A phenylalanine on a helix, flanked by lysine, arginine and nearby glutamates, marks this site on the target, a DUF615 domain-containing protein from Gammaproteobacteria.

Target sequence: MNELKPSKSAKKRKYIALQKLGEKIIDLKQSDIDRLPLEENLRDAILEAKQIKSHNALRRQKQYIGKLMRFIDAELIDNELNKLSN

Starting minibinder: SEIDEAARLLEQLERTVEAGEKMRPEDFEITPEAAAGYYRLYYLLKDLYARLAGTPEGPRVERIYQGFKVAERAFFRLDIGRDDALAAEAAAQ

Predicted structure:
Amino acid sequence: MNELKPSKSAKKRKYIALQKLGEKIIDLKQSDIDRLPLEENLRDAILEAKQIKSHNALRRQKQYIGKLMRFIDAELIDNELNKLSN
Amino acid sequence: SEIDEAARLLEQLERTVEAGEKMRPEDFEITPEAAAGYYRLYYLLKDLYARLAGTPEGPRVERIYQGFKVAERAFFRLDIGRDDALAAEAAAQ
């Protein structure tokens, strides 16, 4: 029963989950990524991440993708990801 | 018009970025107003691009969208920079 007031911990868990979702998308093969309903800015950021070789640069790109994920319909994307496992 | 609103919201985002670039990283904060403006601009441009690409208004929507992509990167990289600076400060304590 934690619905009375969202805590900083609940927001942090949501943001971590969103970042993990974005990282999962980075690891998909391109044909699967092409089927996802990604806005062009998020799609471009993911494609850049796949080309980054530096650990530090990749970490920063993943953080950026995580920030972008806060402003999209992550449930829609997650639903489409579940369809790909079929 | 909605395109004029998108242009105005982009200018506001650009000003926020310019101000943030002059701050110490730990001082930058996405205010509720800036977040609301970003959110409005994001969904407004998504809708306009879907409806108006290929129309006489399309080139203007495209220019605003390209400016948005640049400003968006800078906007969130400032927020990441704040997080990194706060983490570095905490580690030094």

Every structure and binding outcome here is computed, with no affinity measurement behind it. Each step edits the parent sequence, the best binder so far, which changes only when a variant scores above it.

Binder A35, on helix 2, only grazes that phenylalanine, target F71. What does A35F do?

Prediction: Computed binding goes down. The variant has no reliable pose, but a ring may be too bulky here.

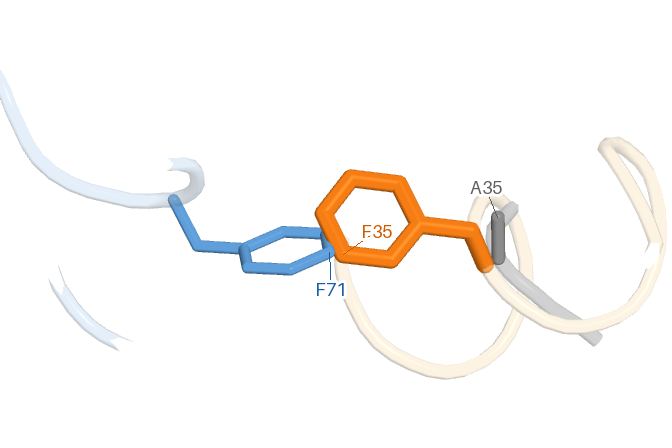
A35F overlaid on the parent's pose near target F71, with the old side chain gray, the new orange and the target blue. Each close-up shows one of several predicted models, with close polar atoms joined by dashes; the discussion ignores those that don't recur across predictions.

What about Y43F, which removes a hydroxyl from a helix 2 residue brushing target F71, I72 and D73?

Prediction: The two score about the same, so Y43 stays. The hydroxyl seems to matter little, though the variant's placement is uncertain.

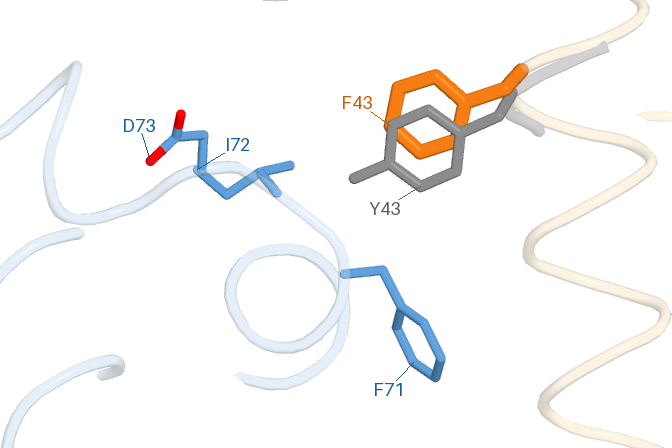
Y43F beside target F71, I72 and D73.

On binder helix 3, F76 rests against target Y64, K67, L68 and F71, and I80 against target Q63, Y64 and K67. How does F76A/I80F fare?

Prediction: It underperforms in silico and cannot be placed reliably. Moving the ring one turn along may vacate a hydrophobic patch, but either edit could be responsible.

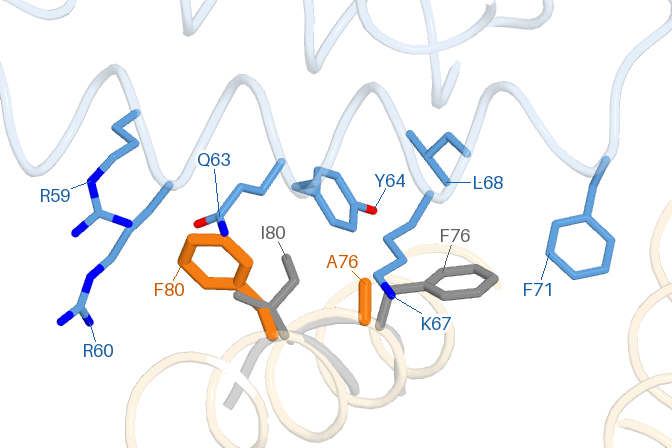
F76A/I80F overlaid on the parent's pose, near target Q63, Y64, K67, L68 and F71.

Binder Y39, on helix 2, leans on target F71. What follows from Y39Q?

Prediction: Computed binding goes up sharply, and Y39Q enters the parent sequence. Glutamine still lies against F71, while binder D84 gains a hydrogen bond to target Q63. Perhaps the slimmer, flexible side chain lets the helices settle better.

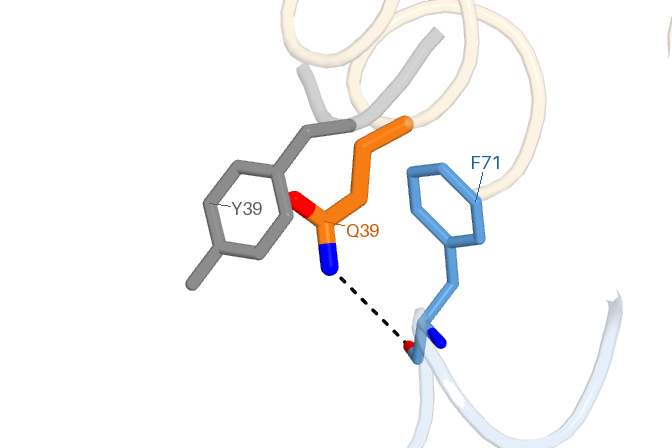
Y39Q beside target F71.

What happens when F76D replaces the binder ring that covers target Y64, K67, L68 and F71?

Prediction: The variant scores far below the parent sequence, with no dependable pose. Burying a carboxylate on this largely nonpolar patch is probably costly.

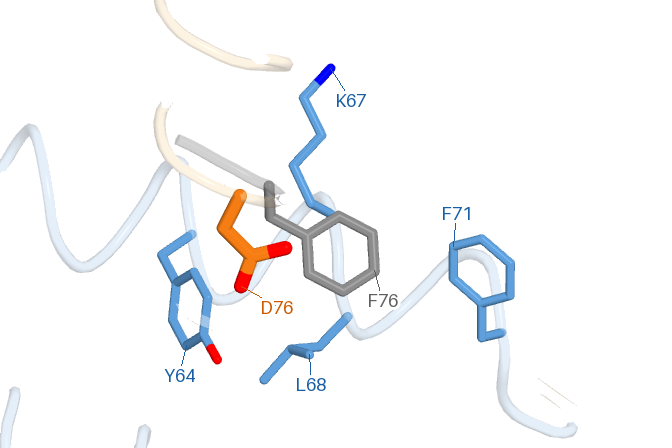
F76D overlaid on the parent's pose, with target Y64, K67, L68 and F71.

Binder Q39 now sits against target F71. How does Q39F compare?

Prediction: It is predicted to impair binding severely. The geometry is unresolved, but with tyrosine also trailing glutamine, ring bulk is a likelier problem than tyrosine's hydroxyl.

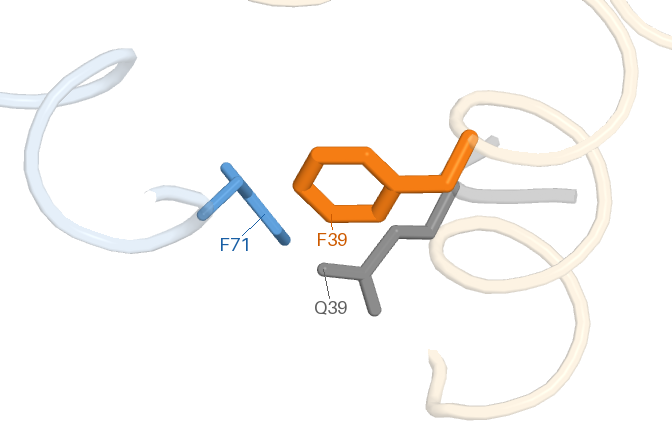
Q39F beside target F71.

Binder Y38, on helix 2, hydrogen-bonds to target N41 and contacts F71, while binder I80 meets target Q63, Y64 and K67. What of Y38F/I80L?

Prediction: Computed binding goes down. F38 touches target L68 and F71, and L80 adds target R60. However, position 38 loses its hydrogen bond, and binder K46 and D84 lose their links to target E39 and Q63, respectively. These polar losses may outweigh the added contacts, though neither edit is isolated.

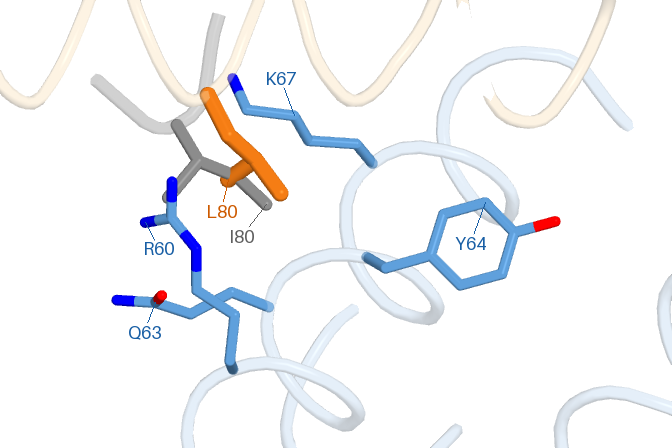
I80L among target R60, Q63, Y64 and K67.

On helix 2, binder Y42 hydrogen-bonds to target E39 and touches N41, and binder K46 forms a salt bridge with E39. Where does Y42D/K46I land?

Prediction: It scores far below the parent sequence, and no clear pose emerges. Removing a positive charge and adding a negative one likely turns attraction to E39 into repulsion.

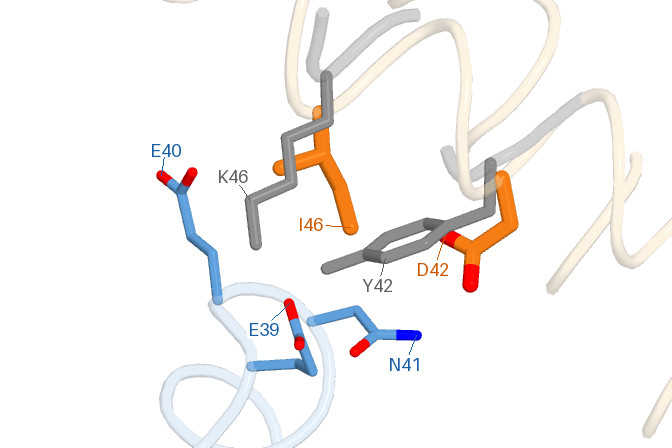
Y42D/K46I overlaid on the parent's pose, with target E39, E40 and N41.

Take the same tyrosine, against target E39 and N41. What does Y42R do?

Prediction: It is predicted to improve binding and is carried forward. R42 forms a salt bridge with target E39, lies against F71 and hydrogen-bonds to its backbone. Arginine's charge and reach plausibly serve both partners.

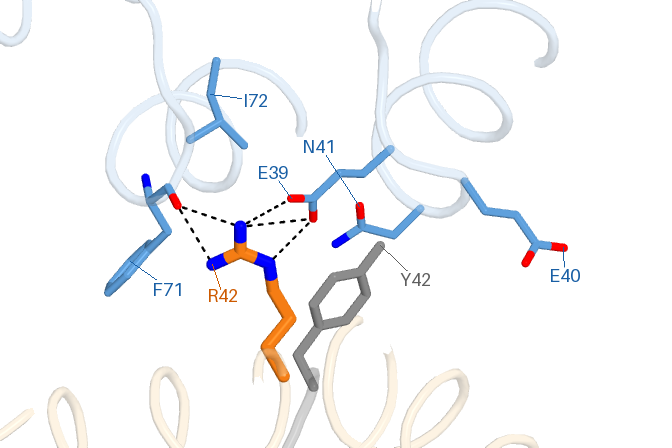
Y42R with target E39, E40, N41, F71 and I72.

Binder Q39 still rests against target F71. How does Q39H fare?

Prediction: The variant underperforms in silico. Histidine only skims F71, although binder K46 gains packing with target E39. All the rings tried here trail glutamine, suggesting that flexibility matters.

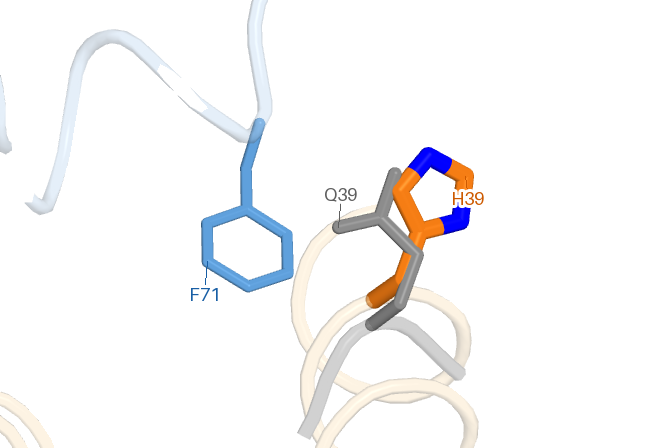
Q39H beside target F71.

Binder Y38 contacts target F71, while R73, on binder helix 3, pairs with target E48 and lies along Y64. What comes of Y38I/R73F?

Prediction: Computed binding goes down steeply, leaving no trustworthy pose. Phenylalanine cannot keep the salt bridge and isoleucine may fit F71 poorly, but their effects cannot be separated.

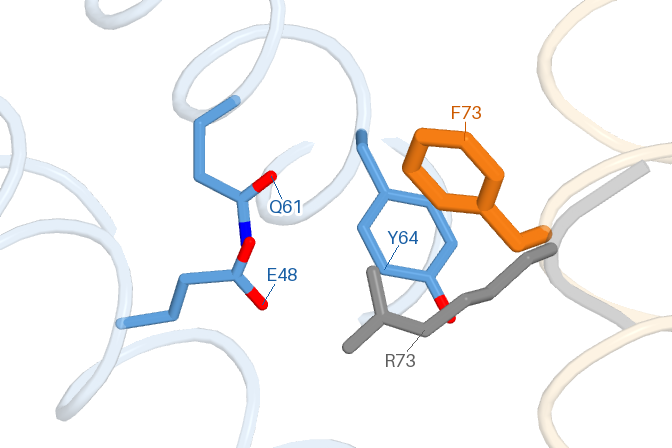
R73F with target E48, Q61 and Y64.

Binder I80 touches target Q63, Y64 and K67, whereas its neighbour G81 has no consistent partner. What about I80S/G81R?

Prediction: The pair is predicted to be neutral and is not kept. S80 touches only target Q63, R81 finds no lasting contact, and binder K46 gains packing with target E39. Isoleucine's bulk may be dispensable, unless R81 somehow compensates.

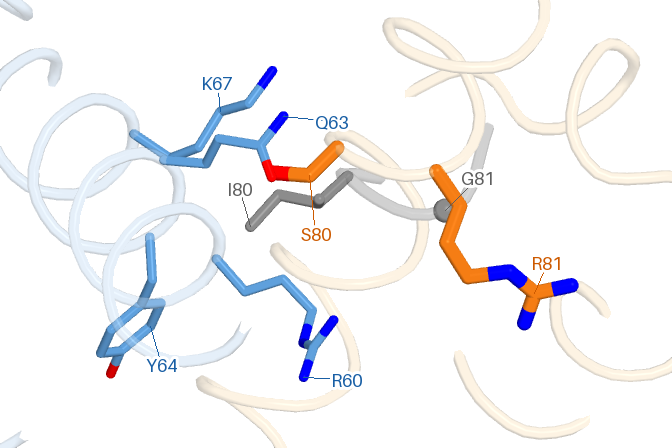
I80S/G81R near target R60, Q63, Y64 and K67.

Suppose that isoleucine, still against target Q63, Y64 and K67, gives way to a charged residue. How does I80D score?

Prediction: It scores far below the parent sequence, its pose uncertain. Despite positive charges nearby, a partly buried aspartate probably pays more than neutral serine for shedding water.

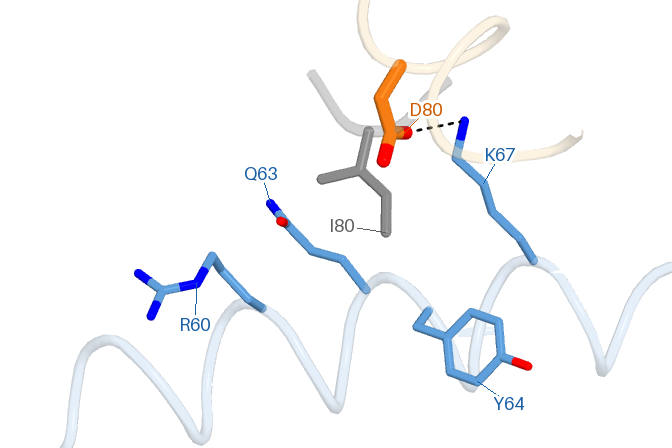
I80D near target R60, Q63, Y64 and K67.

Binder D79, on helix 3, lies against target K67 and forms a salt bridge with it. What does D79E do by lengthening the side chain?

Prediction: Computed binding is essentially unchanged, so D79 stays. E79 keeps the K67 contacts and adds a salt bridge to target R70. The cost of ordering a longer side chain may offset that extra pairing.

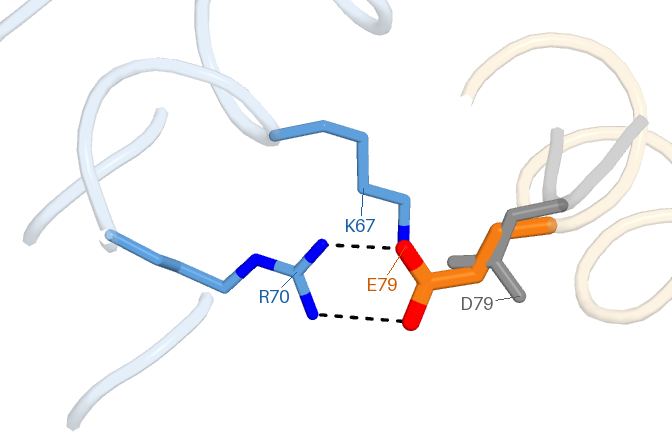
D79E beside target K67 and R70.

Binder I80 remains in contact with target Q63, Y64 and K67. What follows from I80P?

Prediction: The edit is predicted to be strongly deleterious. No reliable complex is modelled, but proline lacks a backbone amide hydrogen and may distort helix 3.

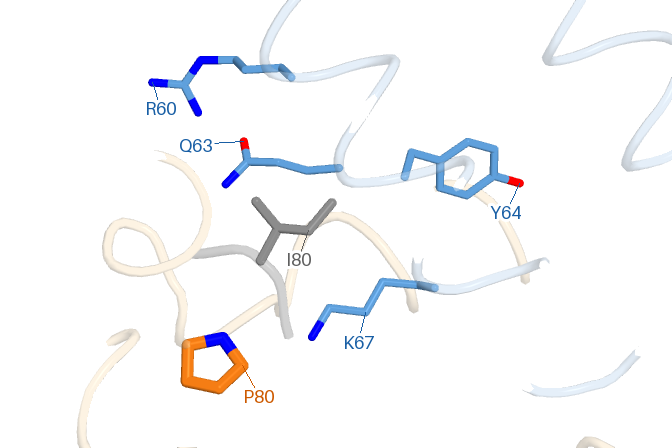
I80P overlaid on the parent's pose, with target R60, Q63, Y64 and K67.

Binder Y49, on helix 2, has no regular partner, and binder R77, on helix 3, just brushes target R60. Where does Y49R/R77D land?

Prediction: It outperforms the parent sequence in silico, and both edits are kept. R49 forms a salt bridge with target E40, and D77 another with target R60. Binder R73 also gains a hydrogen bond to target Q61, and binder I80 now reaches R60. Better charge matching is the likely reason, though neither edit can be credited alone.

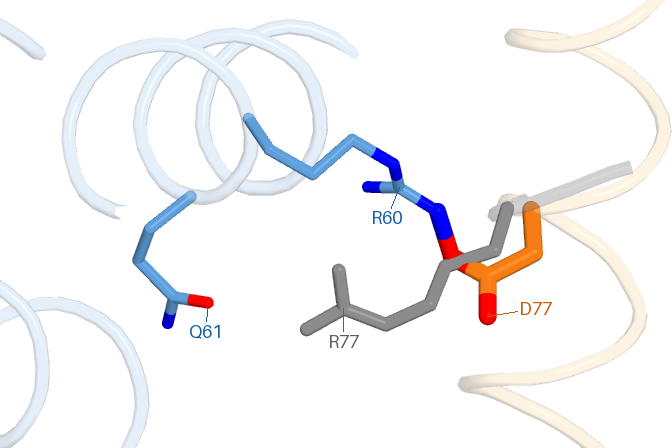
R77D beside target R60 and Q61.

Binder D83, on helix 3, makes a salt bridge with target K67. How does D83W compare?

Prediction: Computed binding goes down sharply. Tryptophan makes only glancing contact with K67, so its large ring apparently offers little in exchange for the lost charge pair.

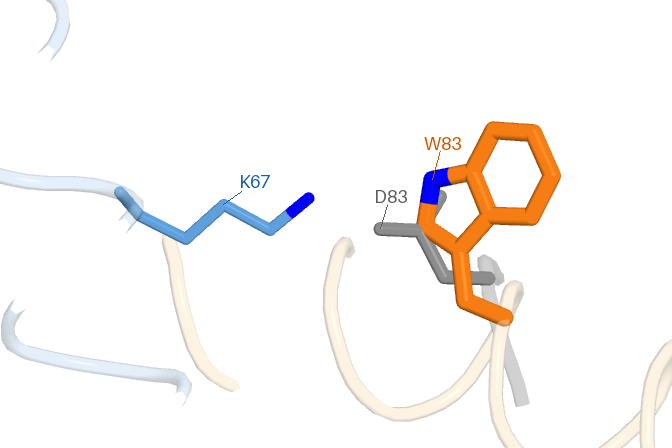
D83W beside target K67.

The best design overall carries Y39Q/Y42R/Y49R/R77D and scores far above the starting minibinder, with a confidently predicted interface.

Final minibinder: SEIDEAARLLEQLERTVEAGEKMRPEDFEITPEAAAGYQRLRYLLKDLRARLAGTPEGPRVERIYQGFKVAERAFFDLDIGRDDALAAEAAAQ

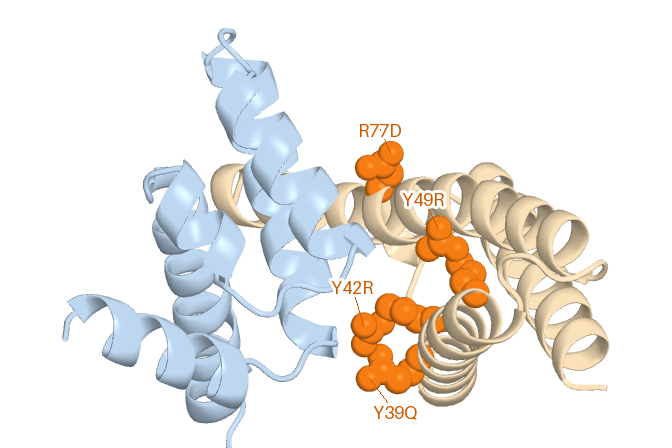
The whole final complex, with the target pale blue, the binder pale orange and the side chains that differ from the start as orange spheres.

What, then, does this target want from a binder? At the centre, the predictions favor phenylalanine at binder position 76, covering target Y64, K67, L68 and F71. Around target F71, they favor a small alanine at binder position 35 and a flexible glutamine at 39. Binder Y38 also stays against that ring, though it is never edited alone. Position 80 appears to suit an uncharged side chain compatible with a helix, such as isoleucine.

Around that centre, the predictions favor complementary charges. Binder R42 and K46 meet target E39, binder R49 meets target E40, and binder R73 meets target E48. On the basic side of the site, binder D77 pairs with target R60, and binder D79 and D83 with target K67. The choices to avoid, by these predictions, are rings at binder positions 35 and 39, aspartate at 76 or 80, proline at 80, and edits that strip away the charged partners of target E39, E48 or K67.